The surface covered by this nanobody centers on a glycine- and proline-containing loop, the strands beside it and the ends of nearby helices, mixing small hydrophobic patches with charged side chains. It belongs to a DsrE/DsrF-like family protein from Bacillota.

Target sequence: MKVLFHVVELDKWEATLSNARDILQNDDDAVIEVIVMSKAASLFGGYSGYNFEGLFGNPRIRFTIGETALQENNLDKNMLPNGIFIEKSAITKMARLQNEGYAYIRL

Starting nanobody: EVQLVESGGGLVQPGGSLTLSCAASGSLADMDALAWYRQAPGKKRELVAGIKRNGGIIYMDSVKGRFTISRDNAKNSVYLQMNSLRAEDTAVYYCAAFEETYSGALYIYWGQGTLVTVSS

Co-folded model of the target and the binder:
Amino acid sequence: MKVLFHVVELDKWEATLSNARDILQNDDDAVIEVIVMSKAASLFGGYSGYNFEGLFGNPRIRFTIGETALQENNLDKNMLPNGIFIEKSAITKMARLQNEGYAYIRL
Amino acid sequence: EVQLVESGGGLVQPGGSLTLSCAASGSLADMDALAWYRQAPGKKRELVAGIKRNGGIIYMDSVKGRFTISRDNAKNSVYLQMNSLRAEDTAVYYCAAFEETYSGALYIYWGQGTLVTVSS
């Protein structure tokens, strides 16, 4: 199972992680891409107190931010936690992943 | 296609040590990540340790300081050194390799598993 979570709203973060964990626990072959856009990208700004529920660094899940979202939130890519993926075009990656059979979920 | 074969499992006393090995039929150097997972009876498979292509390493909290993941690209192998073993470490241990396609899709290769039993 391949799943793409599109996170645009900051208040959807906790629900996204909870559902991602559920998927990983129910399918050993599941892989997850979490693409963070717009105002939700502020999750990675400055203080890293946001809870990743033990998912950060897990090889089965990736956390990705687009360069546009970095710029919109005045984030320096060098200040991001190690292991965050940066995409030149998040919308292009979402389209490519769906063409590879990723299920699209926006909560 | 990559095939993974684990070895080194067995019966060990509490406080003992084991080294798990995972040999691959394909190049592990090209993988985006390598990991050890485990599944205890009646439990779900869980990440034990992972190592990324960039050298980033993660451990689950309960094994930090006791287990060490390492890789040897020349021998096309990944290892798990397990020290200070406890009864709760009893599980089938699985080697995993993660490959990213050019489109960014992630692919998982699993080994068949090796049993580790920690018992008095």

Every verdict on binding comes from a prediction, and the structures too are computed rather than measured. Numbering runs sequentially along each chain, without an antibody scheme. All changes are in the binder, and each mutant is built from and compared with the incumbent, the best design so far.

## Mutant 1

Problem: What does tryptophan in place of Ile108, in CDR3, do?

Solution: Predicted affinity falls sharply. Isoleucine rests against target Asp29, Val31 and Arg60, whereas the mutant has no reliable pose. The indole is probably too bulky for that space.

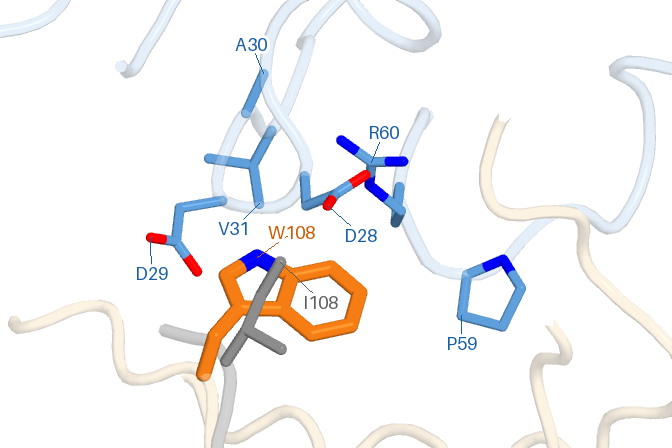
Tryptophan in place of Ile108, overlaid on the incumbent's pose near target Asp29, Val31 and Arg60, with the old side chain gray, the new orange and the target blue. These views use one predicted model apiece and draw its polar contacts as dashes; some don't hold up in repeat predictions, and the text doesn't count them.

## Mutant 2

Problem: How do isoleucine in place of Ala35 (CDR1) and histidine in place of Ile108 fare?

Solution: The pair is far inferior by the score. Binder Ala35 only grazes target Pro59, and the mutant cannot be placed with confidence. Crowding there or a polar ring beside target Val31 could be responsible.

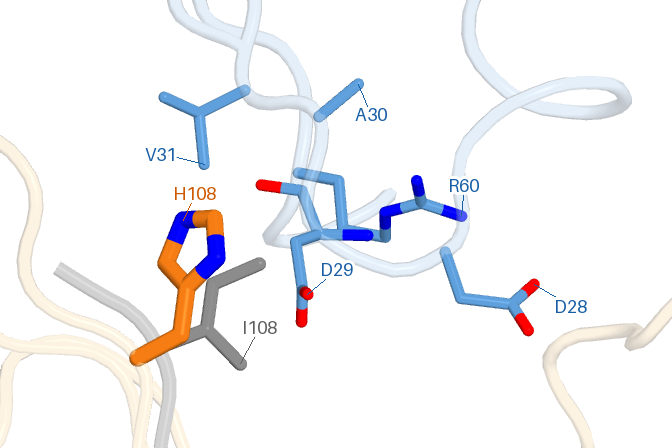
Histidine in place of Ile108, overlaid on the incumbent's pose near target Asp29, Val31 and Arg60.

## Mutant 3

Problem: What follows from asparagine in place of Ile58 (CDR2), phenylalanine in place of Ala105 (CDR3) and tyrosine in place of Ile108?

Solution: Computed binding goes down steeply, so the starting design remains the incumbent. Binder Ile58 normally meets target Gly57, and Ala105 meets target Glu100 and Tyr102; the new contacts are uncertain. A ring at 108 is again suspect, though not isolated here.

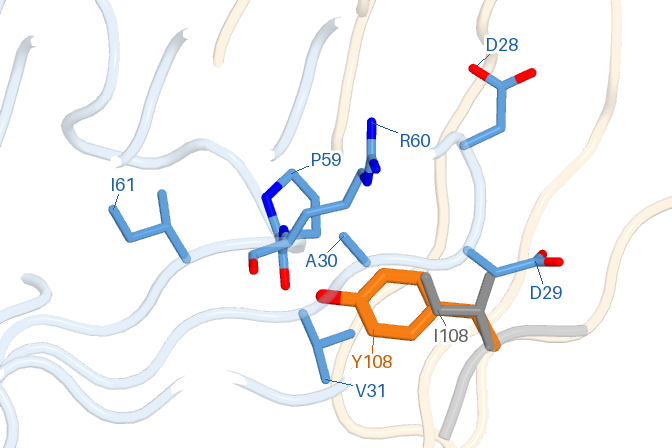
Tyrosine in place of Ile108, overlaid on the incumbent's pose near target Asp29, Val31 and Arg60.

## Mutant 4

Problem: What is the effect of arginine in place of Leu106, in CDR3?

Solution: Predicted affinity rises greatly, and this mutant becomes the incumbent. Leucine lies against target Val31. Arginine instead hydrogen-bonds to the backbone of target Pro59, while keeping the main-chain bond to target Tyr102. Binder Trp110 also gains contact with target Asp28. The reach of this long hydrogen-bond donor seems to outweigh its closeness to the target's positive Arg62.

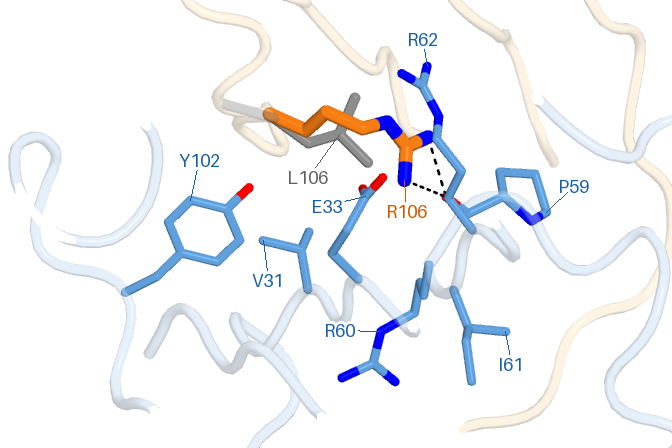
Arginine in place of Leu106, with target Val31, Pro59, Arg62 and Tyr102.

## Mutant 5

Problem: What happens with threonine in place of Ile58 and leucine in place of Ile108?

Solution: The mutant is superior by the score, and both changes carry forward. Threonine still touches target Gly57, and leucine still meets target Asp29, Val31 and Arg60. These unchanged contacts do not explain the gain, but position 108 evidently accepts another aliphatic side chain of the same size.

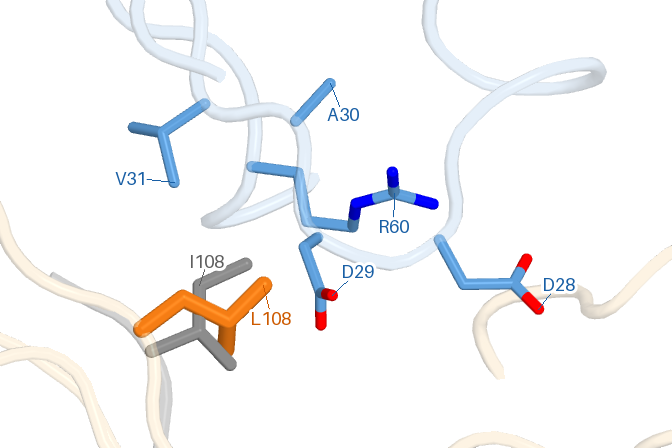
Leucine in place of Ile108, with target Asp29, Val31 and Arg60.

## Mutant 6

Problem: How do arginine in place of Gly56 (CDR2) and aspartate in place of Tyr107 (CDR3) perform?

Solution: Computed binding stays about level, and neither is kept. Glycine has no steady partner, while arginine brushes target Phe56, Gly57, Asn82 and Gly83. Tyrosine leans on target Lys2 and hydrogen-bonds to target Glu100; aspartate exchanges both contacts for a salt bridge to that lysine, perhaps an even trade.

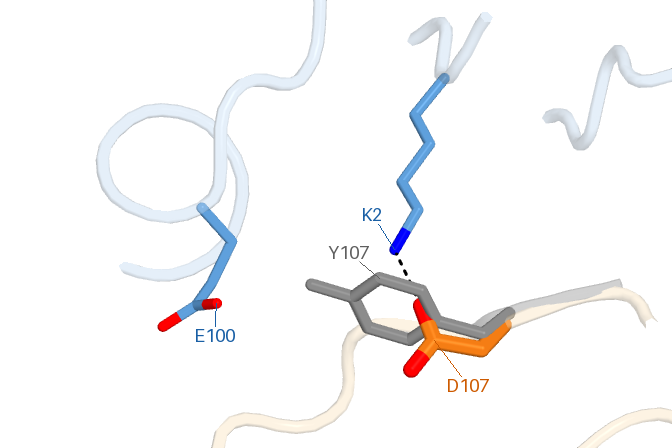
Aspartate in place of Tyr107, with target Lys2 and Glu100.

## Mutant 7

Problem: What comes of methionine in place of Gly104 and lysine in place of Ala105, both in CDR3?

Solution: This mutant is much less likely to bind, by the model. The glycine skims target Lys93, Leu97 and Tyr102, and the alanine sits against target Glu100. No dependable pose emerges with the longer side chains, which may lack room beside the target helix.

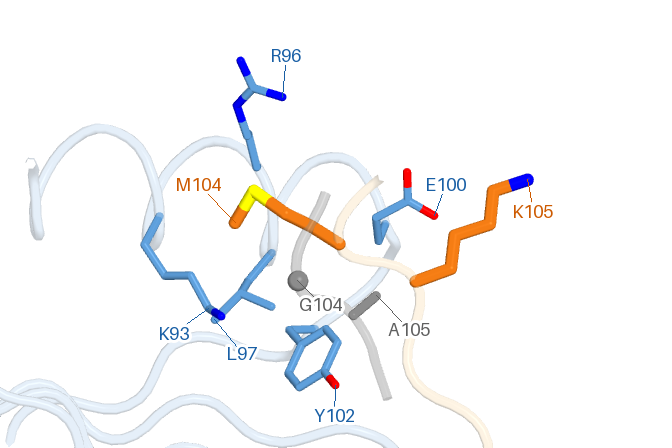
Methionine in place of Gly104 and lysine in place of Ala105, with target Lys93, Leu97, Glu100 and Tyr102.

## Mutant 8

Problem: What does arginine in place of Gly56 do alone?

Solution: Predicted affinity is essentially unchanged, so glycine stays. Arginine reaches target Asn82, where glycine makes no lasting contact. Restraining a flexible side chain may cost about as much as this touch provides.

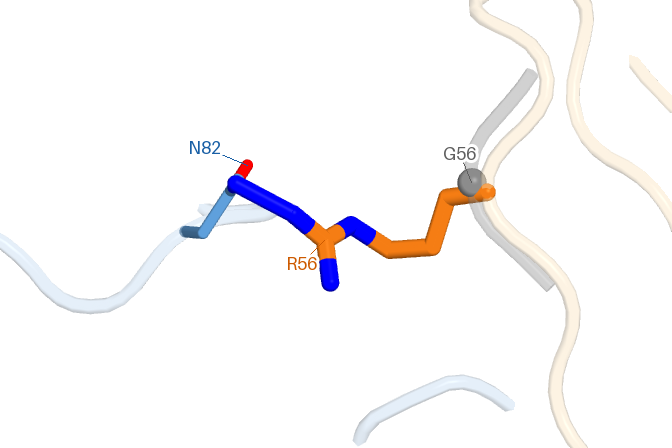
Arginine in place of Gly56, with target Asn82.

## Mutant 9

Problem: How does tyrosine in place of Phe98, in CDR3, fare?

Solution: The change is computed to be strongly unfavorable. Either ring covers target Pro59 and Arg60, but binder Ala33 now loses Pro59, and framework Tyr37 and Leu47 lose their hydrogen bond and packing, respectively, with target Asn58. The added hydroxyl may shift the binder's seating on this loop.

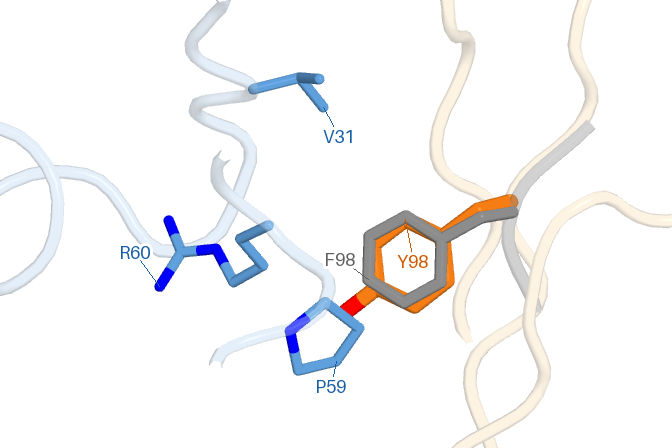
Tyrosine in place of Phe98, with target Val31, Pro59 and Arg60.

## Mutant 10

Problem: What results from phenylalanine in place of Ala33 (CDR1) and methionine in place of Ala105?

Solution: Computed binding goes down a long way. Phenylalanine retains target Pro59, and methionine extends its contact from target Glu100 to Leu97 and Tyr102. However, binder Asp32 loses its salt bridge to target Arg62, and binder Tyr37 and Leu47 release target Asn58. Extra bulk plausibly pries open other parts of the interface.

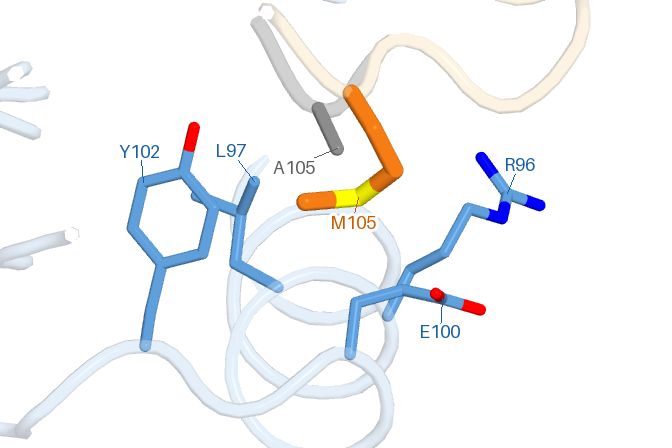
Methionine in place of Ala105, with target Leu97, Glu100 and Tyr102.

## Mutant 11

Problem: What about lysine in place of Asp32 (CDR1), glycine in place of Phe98 and aspartate in place of Glu100 (CDR3)?

Solution: By the score, the mutant is far inferior. In the incumbent, both acids pair with target Arg62 and the ring covers target Pro59 and Arg60. The mutant's placement is unresolved; reversing one charge, shortening the other acid and removing the ring could each contribute.

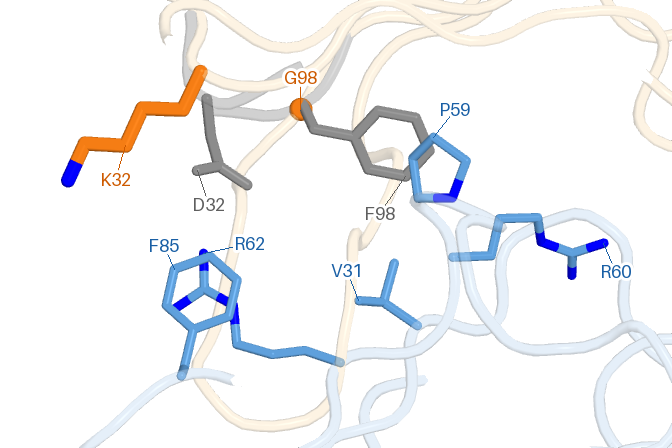
Glycine in place of Phe98 and lysine in place of Asp32, overlaid on the incumbent's pose near target Pro59, Arg60 and Arg62.

## Mutant 12

Problem: How do arginine in place of Lys52 (CDR2), arginine in place of Glu100 and threonine in place of Arg106 combine?

Solution: The model finds the mutant about equally likely to bind, and the incumbent stands. Position 52 moves from grazing target Gly83 to resting on target Phe85. Position 100 still touches target Arg62, but like charges replace the salt bridge. Threonine gives up the bond to target Pro59, meets target Val31 and keeps the main-chain bond to target Tyr102. Gains may offset losses, or those lost bonds may be dispensable.

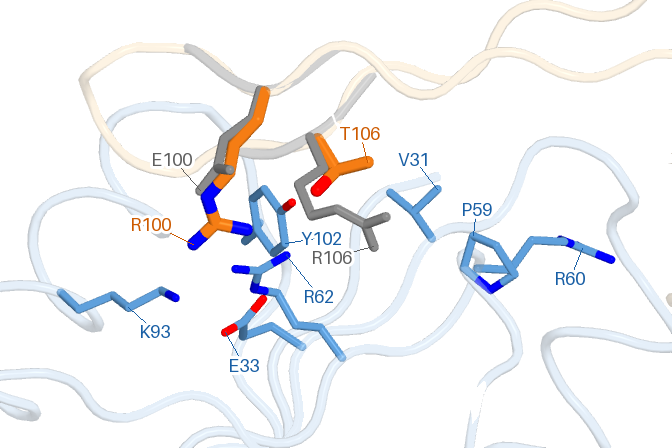
Threonine in place of Arg106 and arginine in place of Glu100, with target Val31, Pro59, Arg62 and Lys93.

## Mutant 13

Problem: What do methionine in place of Phe98 and aspartate in place of Arg106 do?

Solution: Predicted affinity falls heavily. Methionine keeps the ring's partners and adds target Val31. Aspartate pairs with target Arg62, but loses the bond to target Pro59 and approaches the target's negative Glu33. Despite some new contacts elsewhere, binder Leu47 leaves Pro59 and binder Trp110 leaves target Asp28 and Asp29. Either change could be the cause.

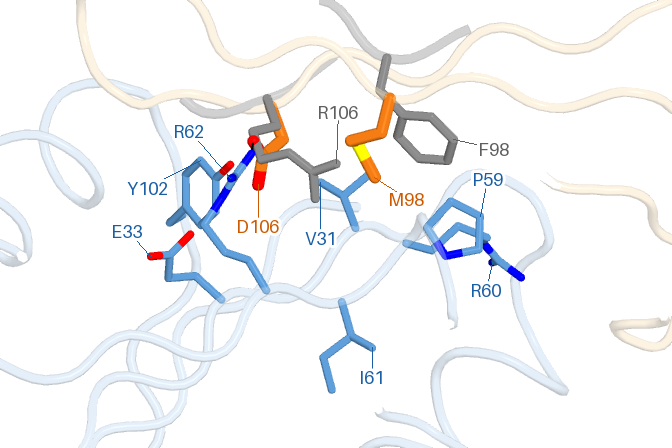
Aspartate in place of Arg106 and methionine in place of Phe98, with target Val31, Glu33, Pro59 and Arg62.

## Mutant 14

Problem: What happens when tyrosine in place of Phe98 accompanies lysine in place of Gly104?

Solution: The combination is computed to be highly unfavorable. No trustworthy pose shows what becomes of the ring's contact with target Pro59 and Arg60, or glycine's light touch on the target helix. Tyrosine alone is already costly, so lysine's share is unknown.

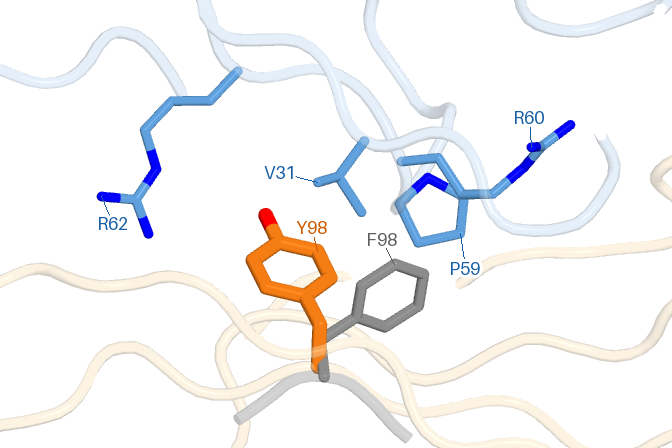
Tyrosine in place of Phe98, with target Pro59, Arg60 and Arg62.

## Mutant 15

Problem: What follows from phenylalanine in place of Lys52, arginine in place of Gly56 and alanine in place of Tyr102 (CDR3)?

Solution: Computed binding goes up, and all three enter the incumbent. Where lysine hardly reaches target Gly83, phenylalanine lies on target Gly57 and Pro59, a surface suited to a flat ring. Arginine adds packing against target Phe56, Asn82 and Gly83, and binder Thr58 gains a hydrogen bond to the Gly57 backbone. Binder position 102 has no steady partner either way. Since arginine alone is neutral, phenylalanine is a plausible but unproven contributor.

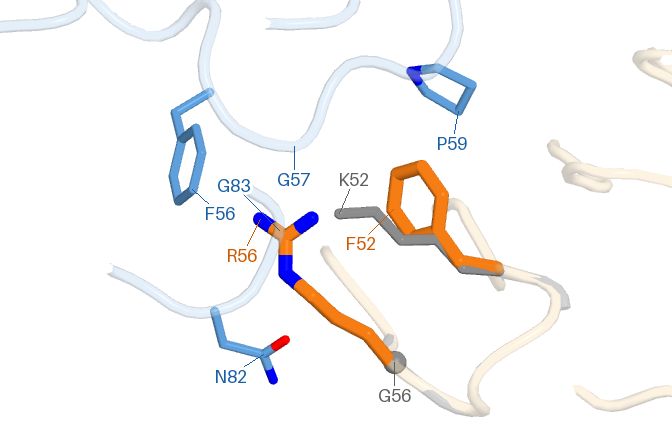
Arginine in place of Gly56 and phenylalanine in place of Lys52, with target Phe56, Gly57, Pro59, Asn82 and Gly83.

## Mutant 16

Problem: What is the effect of leucine in place of Met31, in CDR1?

Solution: The two are roughly equal by the score, and methionine remains. Neither side chain consistently touches the target, which probably explains the tolerance.

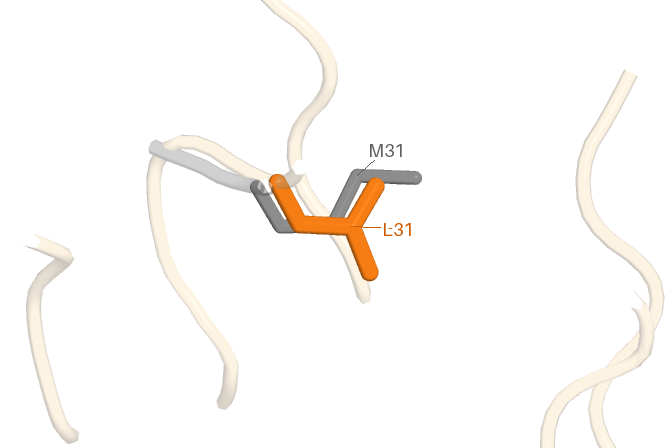
Leucine in place of Met31, with no target residue near enough to draw.

## Mutant 17

Problem: How does phenylalanine in place of Arg106 perform?

Solution: Predicted affinity falls. The ring keeps contact with target Arg62, and the main-chain bond to target Tyr102 survives, but the hydrogen bond to target Pro59 and packing on target Val31 disappear. Although binder Gly104 gains a backbone bond to Arg62, binder Asp32 loses its salt bridge there and binder Tyr107 its bond to target Glu100. Relieving charge repulsion apparently does not repay these losses.

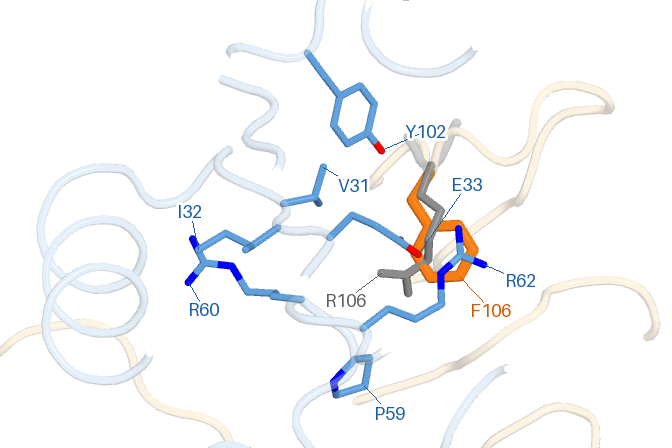
Phenylalanine in place of Arg106, with target Val31, Pro59, Arg62 and Tyr102.

## Mutant 18

Problem: What comes of leucine in place of Arg56, tyrosine in place of Arg106 and glutamate in place of Leu108?

Solution: By the model, the mutant is far less likely to bind. Its pose is unsettled, so only the old contacts offer clues. Glutamate would put a negative charge where leucine meets target Val31 and acidic Asp29, while replacing the arginines endangers contacts with target Phe56, Asn82 and Pro59.

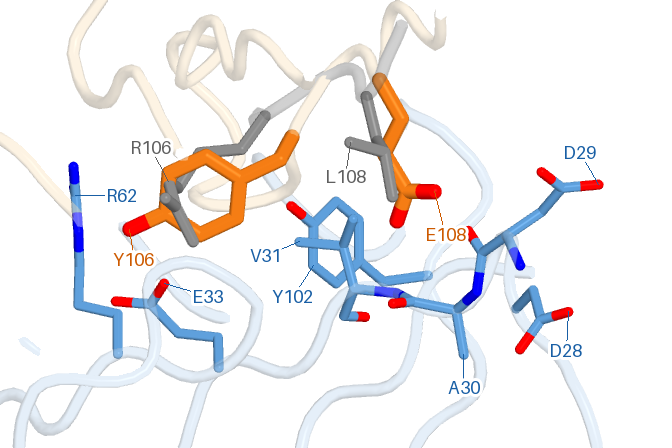
Tyrosine in place of Arg106 and glutamate in place of Leu108, overlaid on the incumbent's pose near target Asp29, Val31 and Arg62.

## Mutant 19

Problem: What does serine in place of Tyr107 do?

Solution: Computed binding scarcely moves, and tyrosine is retained. Serine loses the hydrogen bond to target Glu100 and only brushes target Lys2. Binder Arg106 gains a backbone bond to that lysine and binder Phe98 reaches target Val31, possibly compensating.

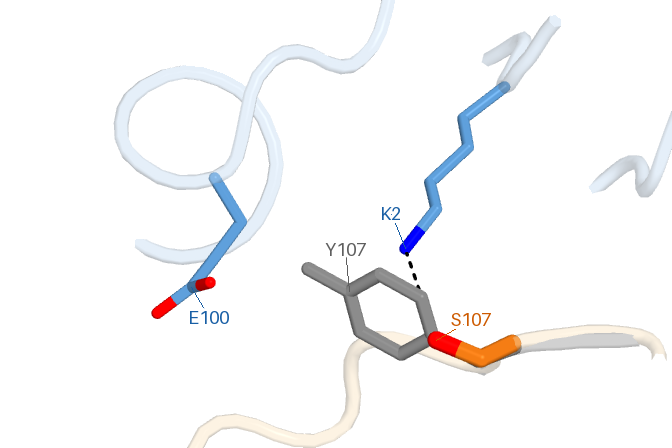
Serine in place of Tyr107, with target Lys2 and Glu100.

## What this target wants

The best design overall is mutant 15, far superior to the start by the score and with a confidently predicted interface. It carries Phe52, Arg56, Thr58, Ala102, Arg106 and Leu108.

Final sequence: EVQLVESGGGLVQPGGSLTLSCAASGSLADMDALAWYRQAPGKKRELVAGIFRNGRITYMDSVKGRFTISRDNAKNSVYLQMNSLRAEDTAVYYCAAFEETASGARYLYWGQGTLVTVSS

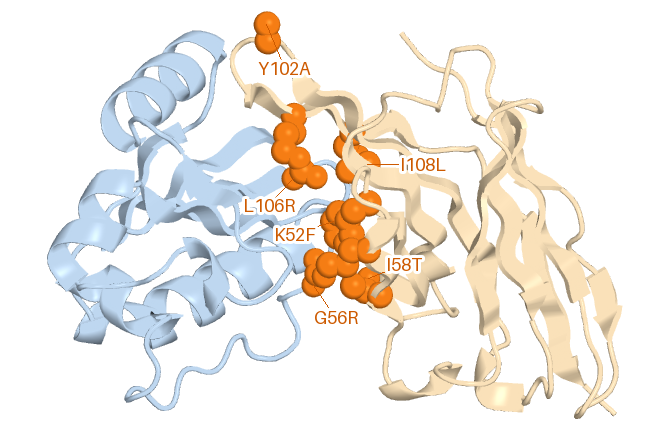
The final complex, with the target pale blue, the binder pale orange and side chains that differ from the start as orange spheres.

The predictions favor a binder that closely wraps the target loop from Gly57 to Arg60. Binder Phe98 supplies a nonpolar ring, supported by small Ala33 and framework Tyr37 and Leu47. In CDR2, Phe52, Arg56 and Thr58 cover the loop's flank, although their benefit appears only in combinations. Framework Arg45 and Trp110 engage the target's acidic Asp28 and Asp29 patch, while binder Asp32 and Glu100 pair with target Arg62.

At binder position 106, arginine, which donates a hydrogen bond to the target backbone, gives the clearest single predicted gain, though threonine is tolerated alongside arginines at 52 and 100. Position 108 favors a medium aliphatic side chain against target Val31. Binder positions 31 and 107 accept the replacements tried.

The predictions argue against tyrosine at 98, phenylalanine at 106 and tryptophan at 108. With less certainty, because the changes come in groups, they also disfavor other rings or an acid at 108, an acid at 106, and added bulk at 33, 104 and 105. A new local contact is worth little in these models when the established contacts around the target loop come apart.